Engineer: The target is a DUF3168 domain-containing protein from Jiangella: MTSVQAAFADVIDAALDDSYVVQPYPWAPDGPETGKTYVSIYRTVVTPAPNRQGARLHDLSIAVLSSISDPARADEALSDALDDVLDVLDNDPQLRGLVWSEARRTVVANYPAYEITTQVATTNNPEGS

The starting binder is an antibody Fv, numbered sequentially along each chain: VH: QVQLQQSGPRLVRPSQTLSLTCAISGDSINSVGDFWSWIRQSPSRGLEWLGRTYPKELGGNDYAVSVKSRITVNPDTSRNQFTLQLNSVTPEDTALYYCAREDVLFDPGPISAFDYWGQGTLVTVSS VL: QSALTQPASVSGSPGQSITISCTGTSSDGVNINKVNWYQQHPDKAPKVLLYEVSKRPSGVSSRFSGSKSGNTASLTISGLQAEDQADYHCSSTDSNYLWVFGGGTKLTVL

The predicted pose of the binder on its target:
């Protein structure tokens, strides 16, 4: 059985080209590869879904990290990467039930980053019948 | 208990705009995983999904290809309702119109069904 | 554009099992894994019976079951009862999750 964040990461990874490294847990690379953008997806909050018996709301955080050390080039690359990820969230048919509320500039493990707050609903029993 | 209550005129003249309202109680129009649809039913075409609105940062809408050029579905979050506008109607638009909640869950990818429906509004397009 | 084909009518006697088919005919339009089934009695809104081919919402009788083979989904009603007399609609989505409905099937309980 695939966790919510792993299933979500699979959809995002499939929609992005191979210059992105997507992982379904809080993570930053120990030795980042030049030309790669790092995307970490993890679950932060789970609540009962209102008005839906047997469903849960999951808050998922997406951290987009730049590996570039030059501040100006890192900022430009990070802005482009954020736009790519947001375009996937907005337009991928497999994510139509997902909502994102903000993308905030931050630092993750000493890397410049954006952190995107998302929410999605799932069933309490993901295997159904 | 989720309930959908429809209102709007039952007679519309050709070339005018059909407008219907669906008021939601027991749920919020902005609930994550809820999409809000209009579906119509006629003897000749059966059930026909027209379009939906859903919460997205950029205002999410999807429309059936057959009506895409004439349809708008608008949320009204302050009144917890959504509307259908169908422009330039003809007698072929005569139908029983329903609003419905599409309950959308991720598993992986969306799974959904129309689990709550309004009472239906028969709209006649006639001169 | 994709289409779903259902028989116009089907009939059965109380206690029997009947099956209603829903067949997709477009290679790029219909996802047979997303077929839902709705029951509609006269002058009522449709009610969901099954979603994603075979999954049953809470409160729906186990007499209703679903299956698929190739590009055809099937609704089976076992132990047919008089109140099962209704119209039955299948629906599915394309790859962009835009909905289409089948033409509907009138079930007559003899």
């Amino acid at each position: 059985m695939t966790s919510v964040q792993a299933a979500f990461a699979d959809v995002i990874d499939a929609a992005l080209d191979d210059s992105y490294v997507v992982q379904p847990y809080p993570w930053a690379p120990d030795g980042p590869e030049t030309g790669k953008t790092y995307v970490s997806i993890y679950r932060t909050v789970v609540t009962p879904a209102p008005n839906r018996q047997g469903a849960r709301l999951h808050d998922l955080s997406i951290a987009v990290l730049s590996s570039i050390s030059d501040p100006a080039r890192a900022d430009e690359a990070l802005s482009d990467a954020l736009d790519d990820v947001l375009d996937v969230l907005d337009n991928d048919p497999q994510l139509r039930g997902l909502v994102w509320s903000e993308a905030r500039r931050t630092v993750v493990a000493n890397y410049p980053a954006y952190e995107i707050t998302t929410q999605v609903a799932t069933t309490n029993n993901p295997e159904g019948s | 208990q989720v309930q959908l209550q429809q209102s709007g005129p039952r007679l519309v003249r050709p070339s005018q705009t059909l407008s219907l309202t669906c008021a939601i109680s027991g749920d919020s129009i902005n609930s994550v995983g809820d999409f809000w649809s209009w579906i119509r039913q006629s003897p000749s075409r059966g059930l026909e999904w027209l379009g939906r609105t859903y919460p997205k940062e950029l205002g999410g809408n999807d429309y059936a290809v057959s009506v895409k050029s004439r349809i708008t579905v608008n949320p009204d979050t302050s009144r917890n309702q959504f509307t259908l506008q169908l422009n330039s109607v003809t007698p072929e638009d005569t139908a029983l119109y329903y609003c419905a909640r599409e309950d959308v869950l991720f598993d992986p990818g969306p799974i959904s069904a129309f689990d709550y429906w309004g009472q239906g509004t028969l709209v006649t397009v006639s001169s | 554009q994709s289409a779903l084909t259902q028989p116009a009518s089907v009939s059965g006697s109380p206690g029997q099992s009947i099956t209603i088919s829903c067949t997709g005919t477009s290679s790029d339009g219909v996802n047979i894994n997303k077929v839902n089934w709705y029951q509609q009695h006269p002058d009522k809104a449709p009610k969901v019976l099954l979603y994603e081919v075979s999954k049953r919402p809470s409160g729906v009788s186990s007499r209703f079951s679903g299956s698929k083979s190739g590009n055809t989904a099937s609704l089976t009603i076992s132990g047919l009862q008089a109140e099962d007399q209704a119209d039955y609609h299948c629906s599915s989505t394309d790859s962009n999750y835009l909905w289409v409905f089948g033409g509907g099937t009138k079930l007559t309980v003899l």

Where do they meet?

Analyst: Heavy-chain CDR-H1 lies against target Arg52, Val99 and Gln119, while CDR-H2 addresses the target loop around Arg96. CDR-H3 reaches helical Ala7 and Phe8 and the strand around Ala121 on the target, and light-chain Tyr97 rests on target Pro93 and Gln94. All structures and binding effects here are computed predictions, not measurements.

Engineer: What's the binding outcome of heavy-chain Val32→His?

Analyst: A large predicted reduction. Valine nestles against target Leu57, Val99 and Gln119 and makes a backbone hydrogen bond to target Arg52. The histidine variant has no reliable placement; its larger, polar ring probably suits this mostly greasy patch poorly.

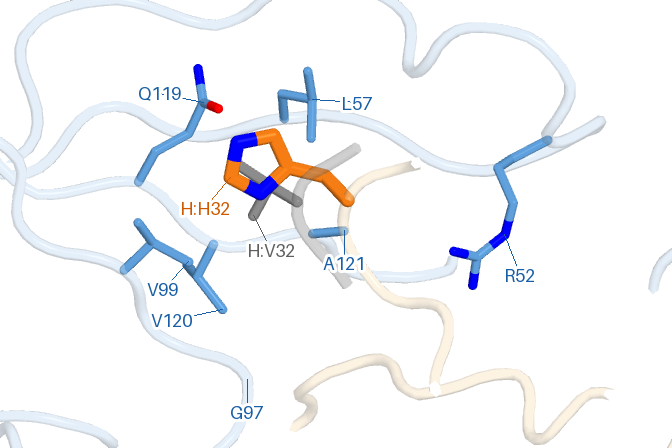
Heavy-chain Val32→His, with the old side chain gray, the new one orange, and target residues including Leu57, Val99 and Gln119 blue. Each close-up shows one of several predicted models, with close polar atoms joined by dashes; a bond that most other predictions lack is treated as absent in the text.

Engineer: Classify heavy-chain Val32→Ser as affinity-enhancing, affinity-reducing or neutral.

Analyst: Strongly affinity-reducing, by prediction. Again the complex cannot be modelled with confidence. Serine is small, so excess bulk cannot be the only problem here; losing valine's nonpolar surface likely matters too.

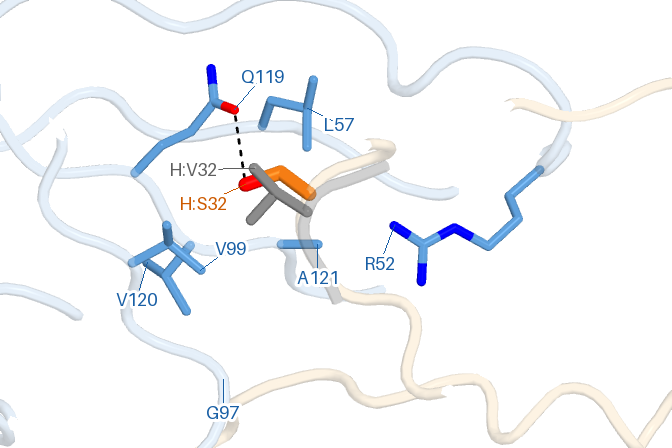
Heavy-chain Val32→Ser beside target Arg52, Leu57, Val99 and Gln119.

Engineer: How does light-chain Asn96→Ser look for binding?

Analyst: Unremarkable, with predicted binding about unchanged. This CDR-L3 asparagine grazes target Pro93 and Arg96. Serine gains a backbone hydrogen bond to that arginine, while heavy-chain Pro108 loses contact with target Ala7, perhaps offsetting it.

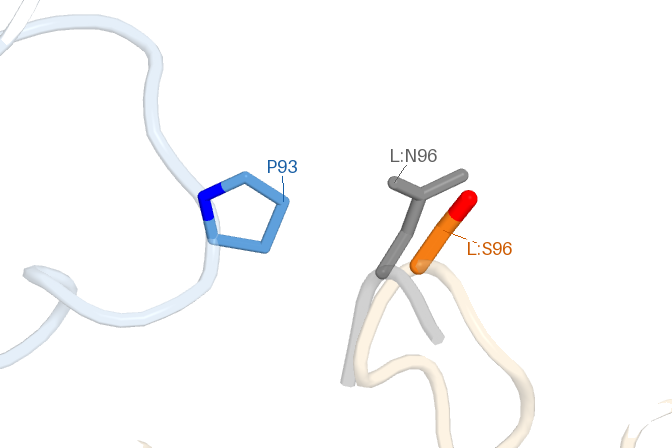
Light-chain Asn96→Ser near target Pro93.

Engineer: How would you describe the impact of heavy-chain Val32→Gln?

Analyst: Negative, the prediction suggests, and the bound arrangement is uncertain. Glutamine costs less than histidine or serine, but its polar amide seems a poor replacement for valine against target Leu57 and Val99. The starting design remains the running best.

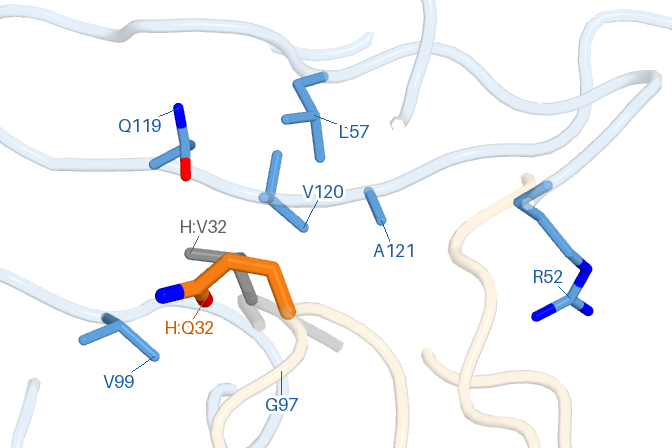
Heavy-chain Val32→Gln with target Leu57, Val99 and Gln119.

Engineer: What's the outcome of heavy-chain Asp34→Ile?

Analyst: A predicted improvement, making it the running best. This CDR-H1 position trades a salt bridge with target Arg52 for packing against the same residue. Arginine offers a hydrocarbon stem as well as a charge, and heavy-chain Asp103 already pairs with that charge, so a nonpolar neighbour may be more useful. Elsewhere, heavy-chain Pro110 gains contact with target Arg96, and light-chain Tyr97 loses target Gln94.

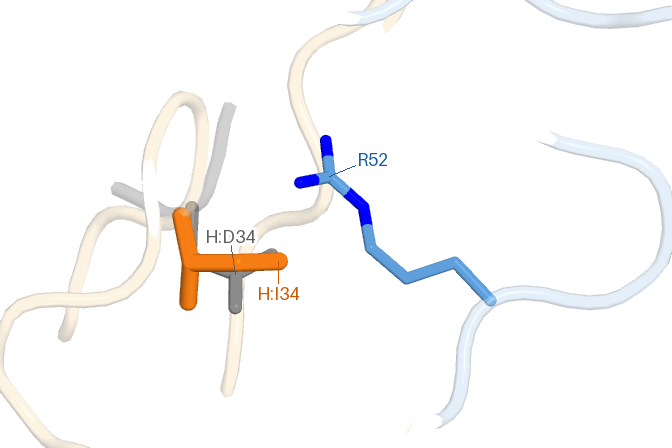
Heavy-chain Asp34→Ile beside target Arg52.

Engineer: How do you classify heavy-chain Gly33→Trp?

Analyst: Sharply affinity-reducing in the prediction. Glycine makes a backbone hydrogen bond to target Arg52, whereas the tryptophan variant finds no dependable docking position. The large ring plausibly crowds CDR-H1 where it approaches the target.

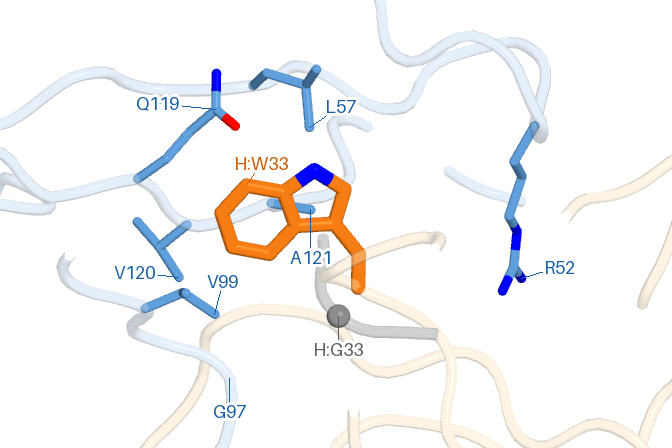
Heavy-chain Gly33→Trp with target Arg52, Gly97, Val99 and Val120.

Engineer: How does heavy-chain Pro110→Val look?

Analyst: Unremarkable; expected binding holds level. The CDR-H3 proline lies against target Gln94 and Arg96, while valine makes no lasting contact. Heavy-chain Val104 and Phe106 also lose contacts, but gains at heavy-chain Tyr54 and Lys56 around the target's Arg96 loop may compensate. Proline stays.

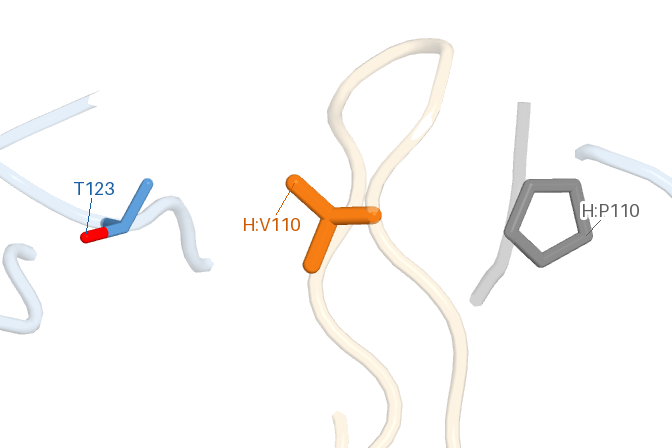
Heavy-chain Pro110→Val near target Thr123, with the old binder laid onto the new pose.

Engineer: What impact does heavy-chain Gly33→Asp have?

Analyst: Strongly negative, as predicted. No trustworthy complex emerges, so the fate of the backbone bond to target Arg52 is unclear. Aspartate is much smaller than tryptophan, suggesting this position needs glycine's minimal size or backbone freedom.

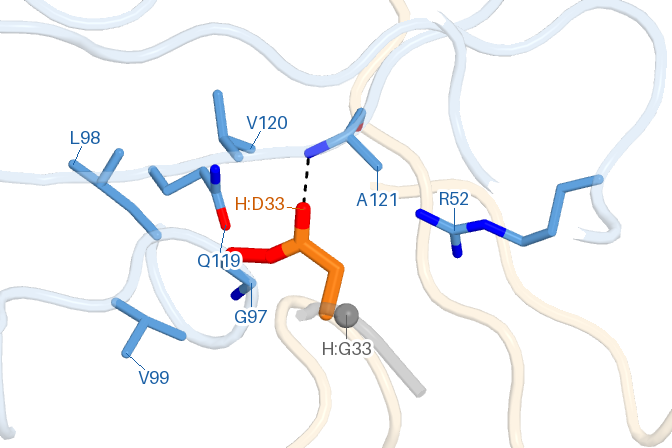
Heavy-chain Gly33→Asp with target Arg52, Gly97, Val120 and Ala121.

Engineer: What's the binding outcome of heavy-chain Leu58→Asn?

Analyst: A large predicted improvement, and the running best now carries Ile34 and Asn58. The CDR-H2 leucine has no stable target contact, and asparagine only brushes target Asp90, which hardly explains the gain. Nearby, heavy-chain Tyr54 and Lys56 settle against target Arg96, and Lys56 gains a hydrogen bond to the backbone of target Leu95. Heavy-chain Val32, Phe106 and Pro110 lose some packing. The polar substitution may help indirectly, by seating CDR-H2 better.

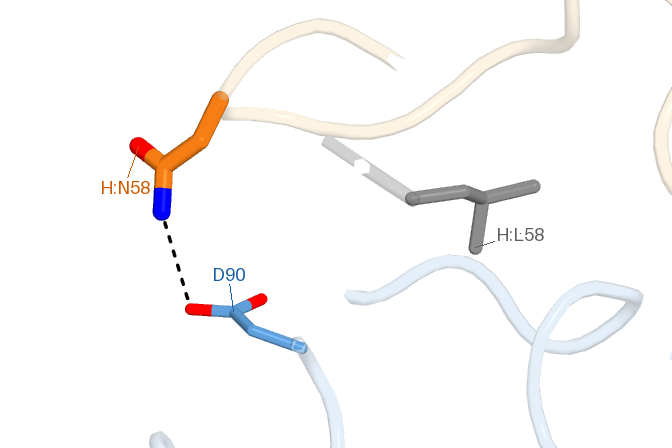
Heavy-chain Leu58→Asn near target Asp90, with the old binder laid onto the new pose.

Engineer: Is light-chain Pro57→Ser enhancing, reducing or neutral?

Analyst: Neutral for predicted affinity. This CDR-L2 proline only skims Ser129 at the target's end, and serine holds no contact, so there seems little to lose.

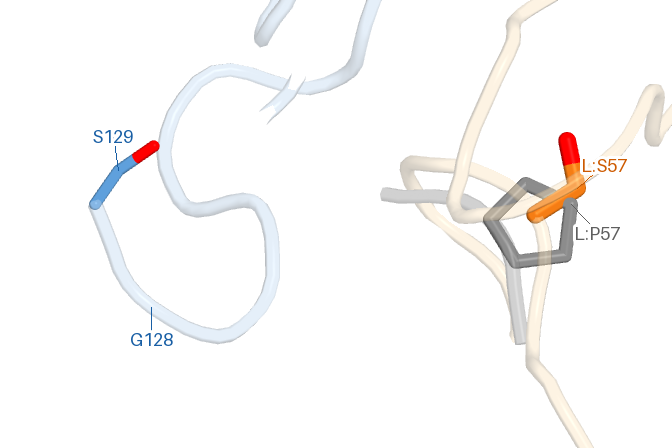
Light-chain Pro57→Ser near target Gly128 and Ser129.

Engineer: How does heavy-chain Val32→Leu look?

Analyst: Poor; modelled binding deteriorates. Leucine keeps the backbone bond to target Arg52 and the packing with target Val99, Gln119 and Val120, though heavy-chain Asp107 loses target Thr123. The local contacts don't explain the drop. Being nonpolar is apparently insufficient, and valine's compact, branched shape may matter too.

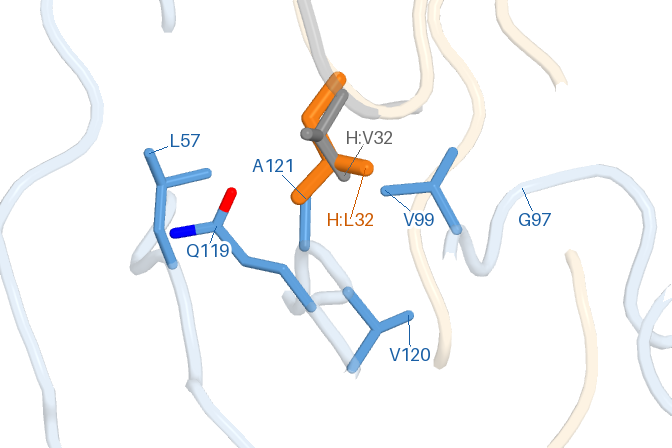
Heavy-chain Val32→Leu beside target Val99, Gln119 and Val120.

Engineer: How would you describe the impact of light-chain Arg56→Tyr?

Analyst: Negligible, by prediction. Arginine's glancing contact from CDR-L2 to target Gly128 disappears, and tyrosine finds no regular partner. Heavy-chain Lys56 also loses its packing with target Arg96. The running best is unchanged.

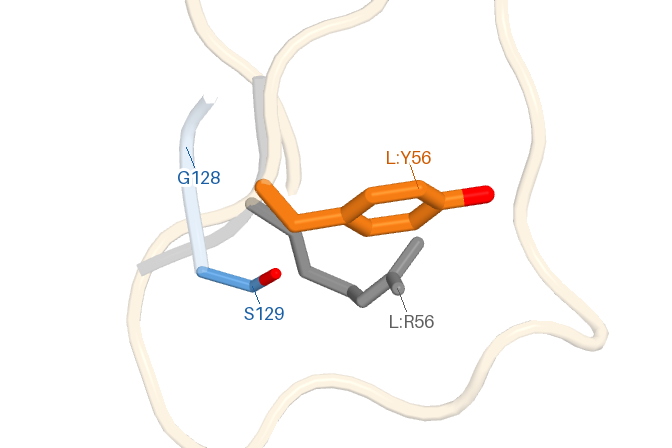
Light-chain Arg56→Tyr near target Gly128 and Ser129.

Engineer: What's the outcome of light-chain Tyr97→Phe?

Analyst: No meaningful shift in computed binding, so tyrosine stays. Either CDR-L3 ring rests on target Pro93, suggesting the hydroxyl is dispensable. Phenylalanine also reaches target Gln94, and heavy-chain Pro108 picks up target Thr2, without evident benefit.

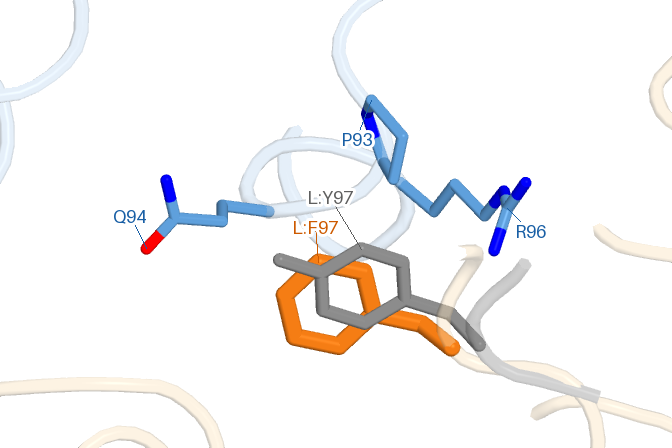
Light-chain Tyr97→Phe with target Pro93, Gln94 and Arg96.

Engineer: Classify the heavy-chain Phe106→Tyr variant.

Analyst: Affinity-enhancing in the prediction, and it becomes the running best. The CDR-H3 ring still lies against target Phe8 and Val120, and its backbone still pairs with target Ala121. Tyrosine adds packing with target Gly97 and hydrogen bonds to the backbone of target Gln94 and Gly97, presumably through its hydroxyl. Backbone pairing extends to target Thr123, while heavy-chain Leu105 and Pro108 gain target Ala55 and Ala7, respectively. The site appears to suit a nonpolar ring with a polar tip.

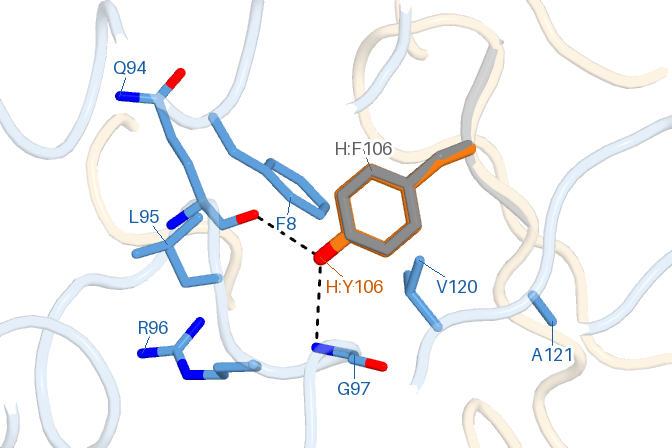
Heavy-chain Phe106→Tyr among target Phe8, Gln94, Gly97, Val120 and Ala121.

Engineer: How does heavy-chain Gly33→Asp look on this background?

Analyst: Poor; predicted binding weakens. Glycine here only grazes target Arg52 and Gly97. Aspartate presses against target Gly97, Val120 and Ala121, with hydrogen bonds to target Arg52 and Ala121. Despite further gains elsewhere, heavy-chain Val32 loses target Val99 and heavy-chain Phe35 loses target Gly97. The added contacts may not repay crowding the neighbours and partly burying a charge.

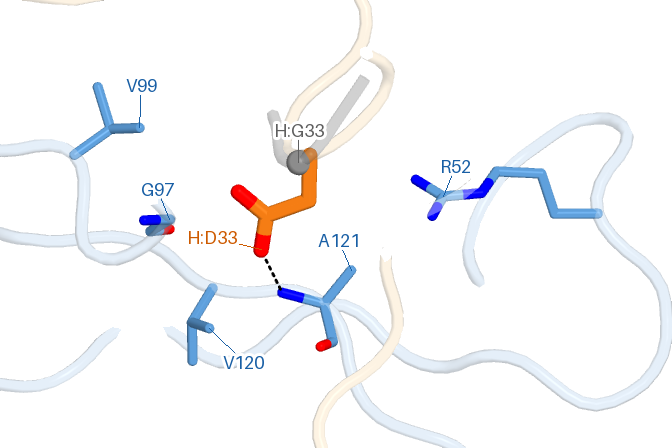
Heavy-chain Gly33→Asp among target Arg52, Gly97, Val99, Val120 and Ala121.

Engineer: What impact does heavy-chain Tyr106→Ile have?

Analyst: A large negative one is expected. Isoleucine retains target Phe8 and the backbone pairing with target Ala121, but loses the packing with target Gly97 and Val120 and the bonds to target Gln94, Gly97 and Thr123. Heavy-chain Leu105 also leaves target Ala55. Shorter and lacking a hydroxyl, isoleucine probably cannot span the site.

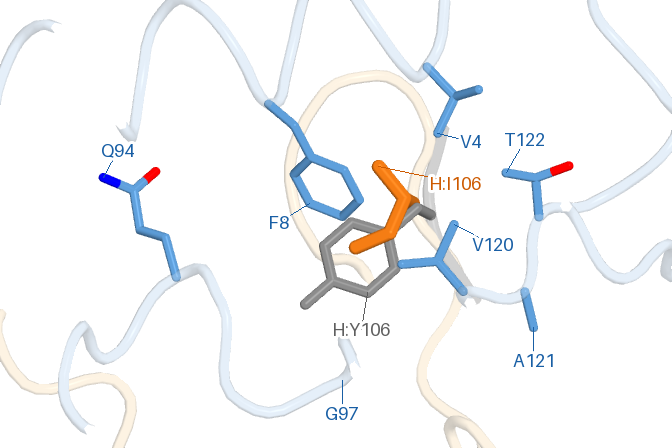
Heavy-chain Tyr106→Ile among target Phe8, Gln94, Gly97 and Val120.

Engineer: Which design ranks best overall?

Analyst: The one combining heavy-chain Asp34→Ile, Leu58→Asn and Phe106→Tyr, predicted to bind far better than the start, with a confidently modelled interface: VH: QVQLQQSGPRLVRPSQTLSLTCAISGDSINSVGIFWSWIRQSPSRGLEWLGRTYPKENGGNDYAVSVKSRITVNPDTSRNQFTLQLNSVTPEDTALYYCAREDVLYDPGPISAFDYWGQGTLVTVSS VL: QSALTQPASVSGSPGQSITISCTGTSSDGVNINKVNWYQQHPDKAPKVLLYEVSKRPSGVSSRFSGSKSGNTASLTISGLQAEDQADYHCSSTDSNYLWVFGGGTKLTVL

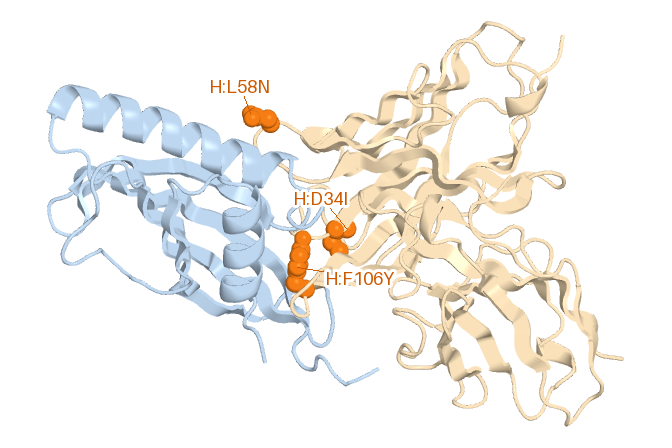
The whole final complex, with the target pale blue, the binder pale orange, and side chains that differ from the start as orange spheres.

Engineer: What does this target want from a binder?

Analyst: The predictions favor an interface carried by the heavy chain. Its position 106 prefers tyrosine, whose ring meets target Phe8 and Val120 while its tip bonds to loop backbone. Heavy-chain CDR-H1 does best with compact valine at 32, glycine at 33, and nonpolar isoleucine at 34 against target Arg52. Heavy-chain Asp103 and Asp62 supply salt bridges to target Arg52 and Arg96, respectively, though no variant tests them. At heavy-chain 58, asparagine is favored over leucine, perhaps by helping Tyr54 and Lys56 engage the target's Arg96 loop.

The light-chain substitutions tried make little predicted difference. In the heavy chain, the predictions argue against polar or larger residues at 32, added bulk or charge at 33, and giving up the aromatic ring at 106.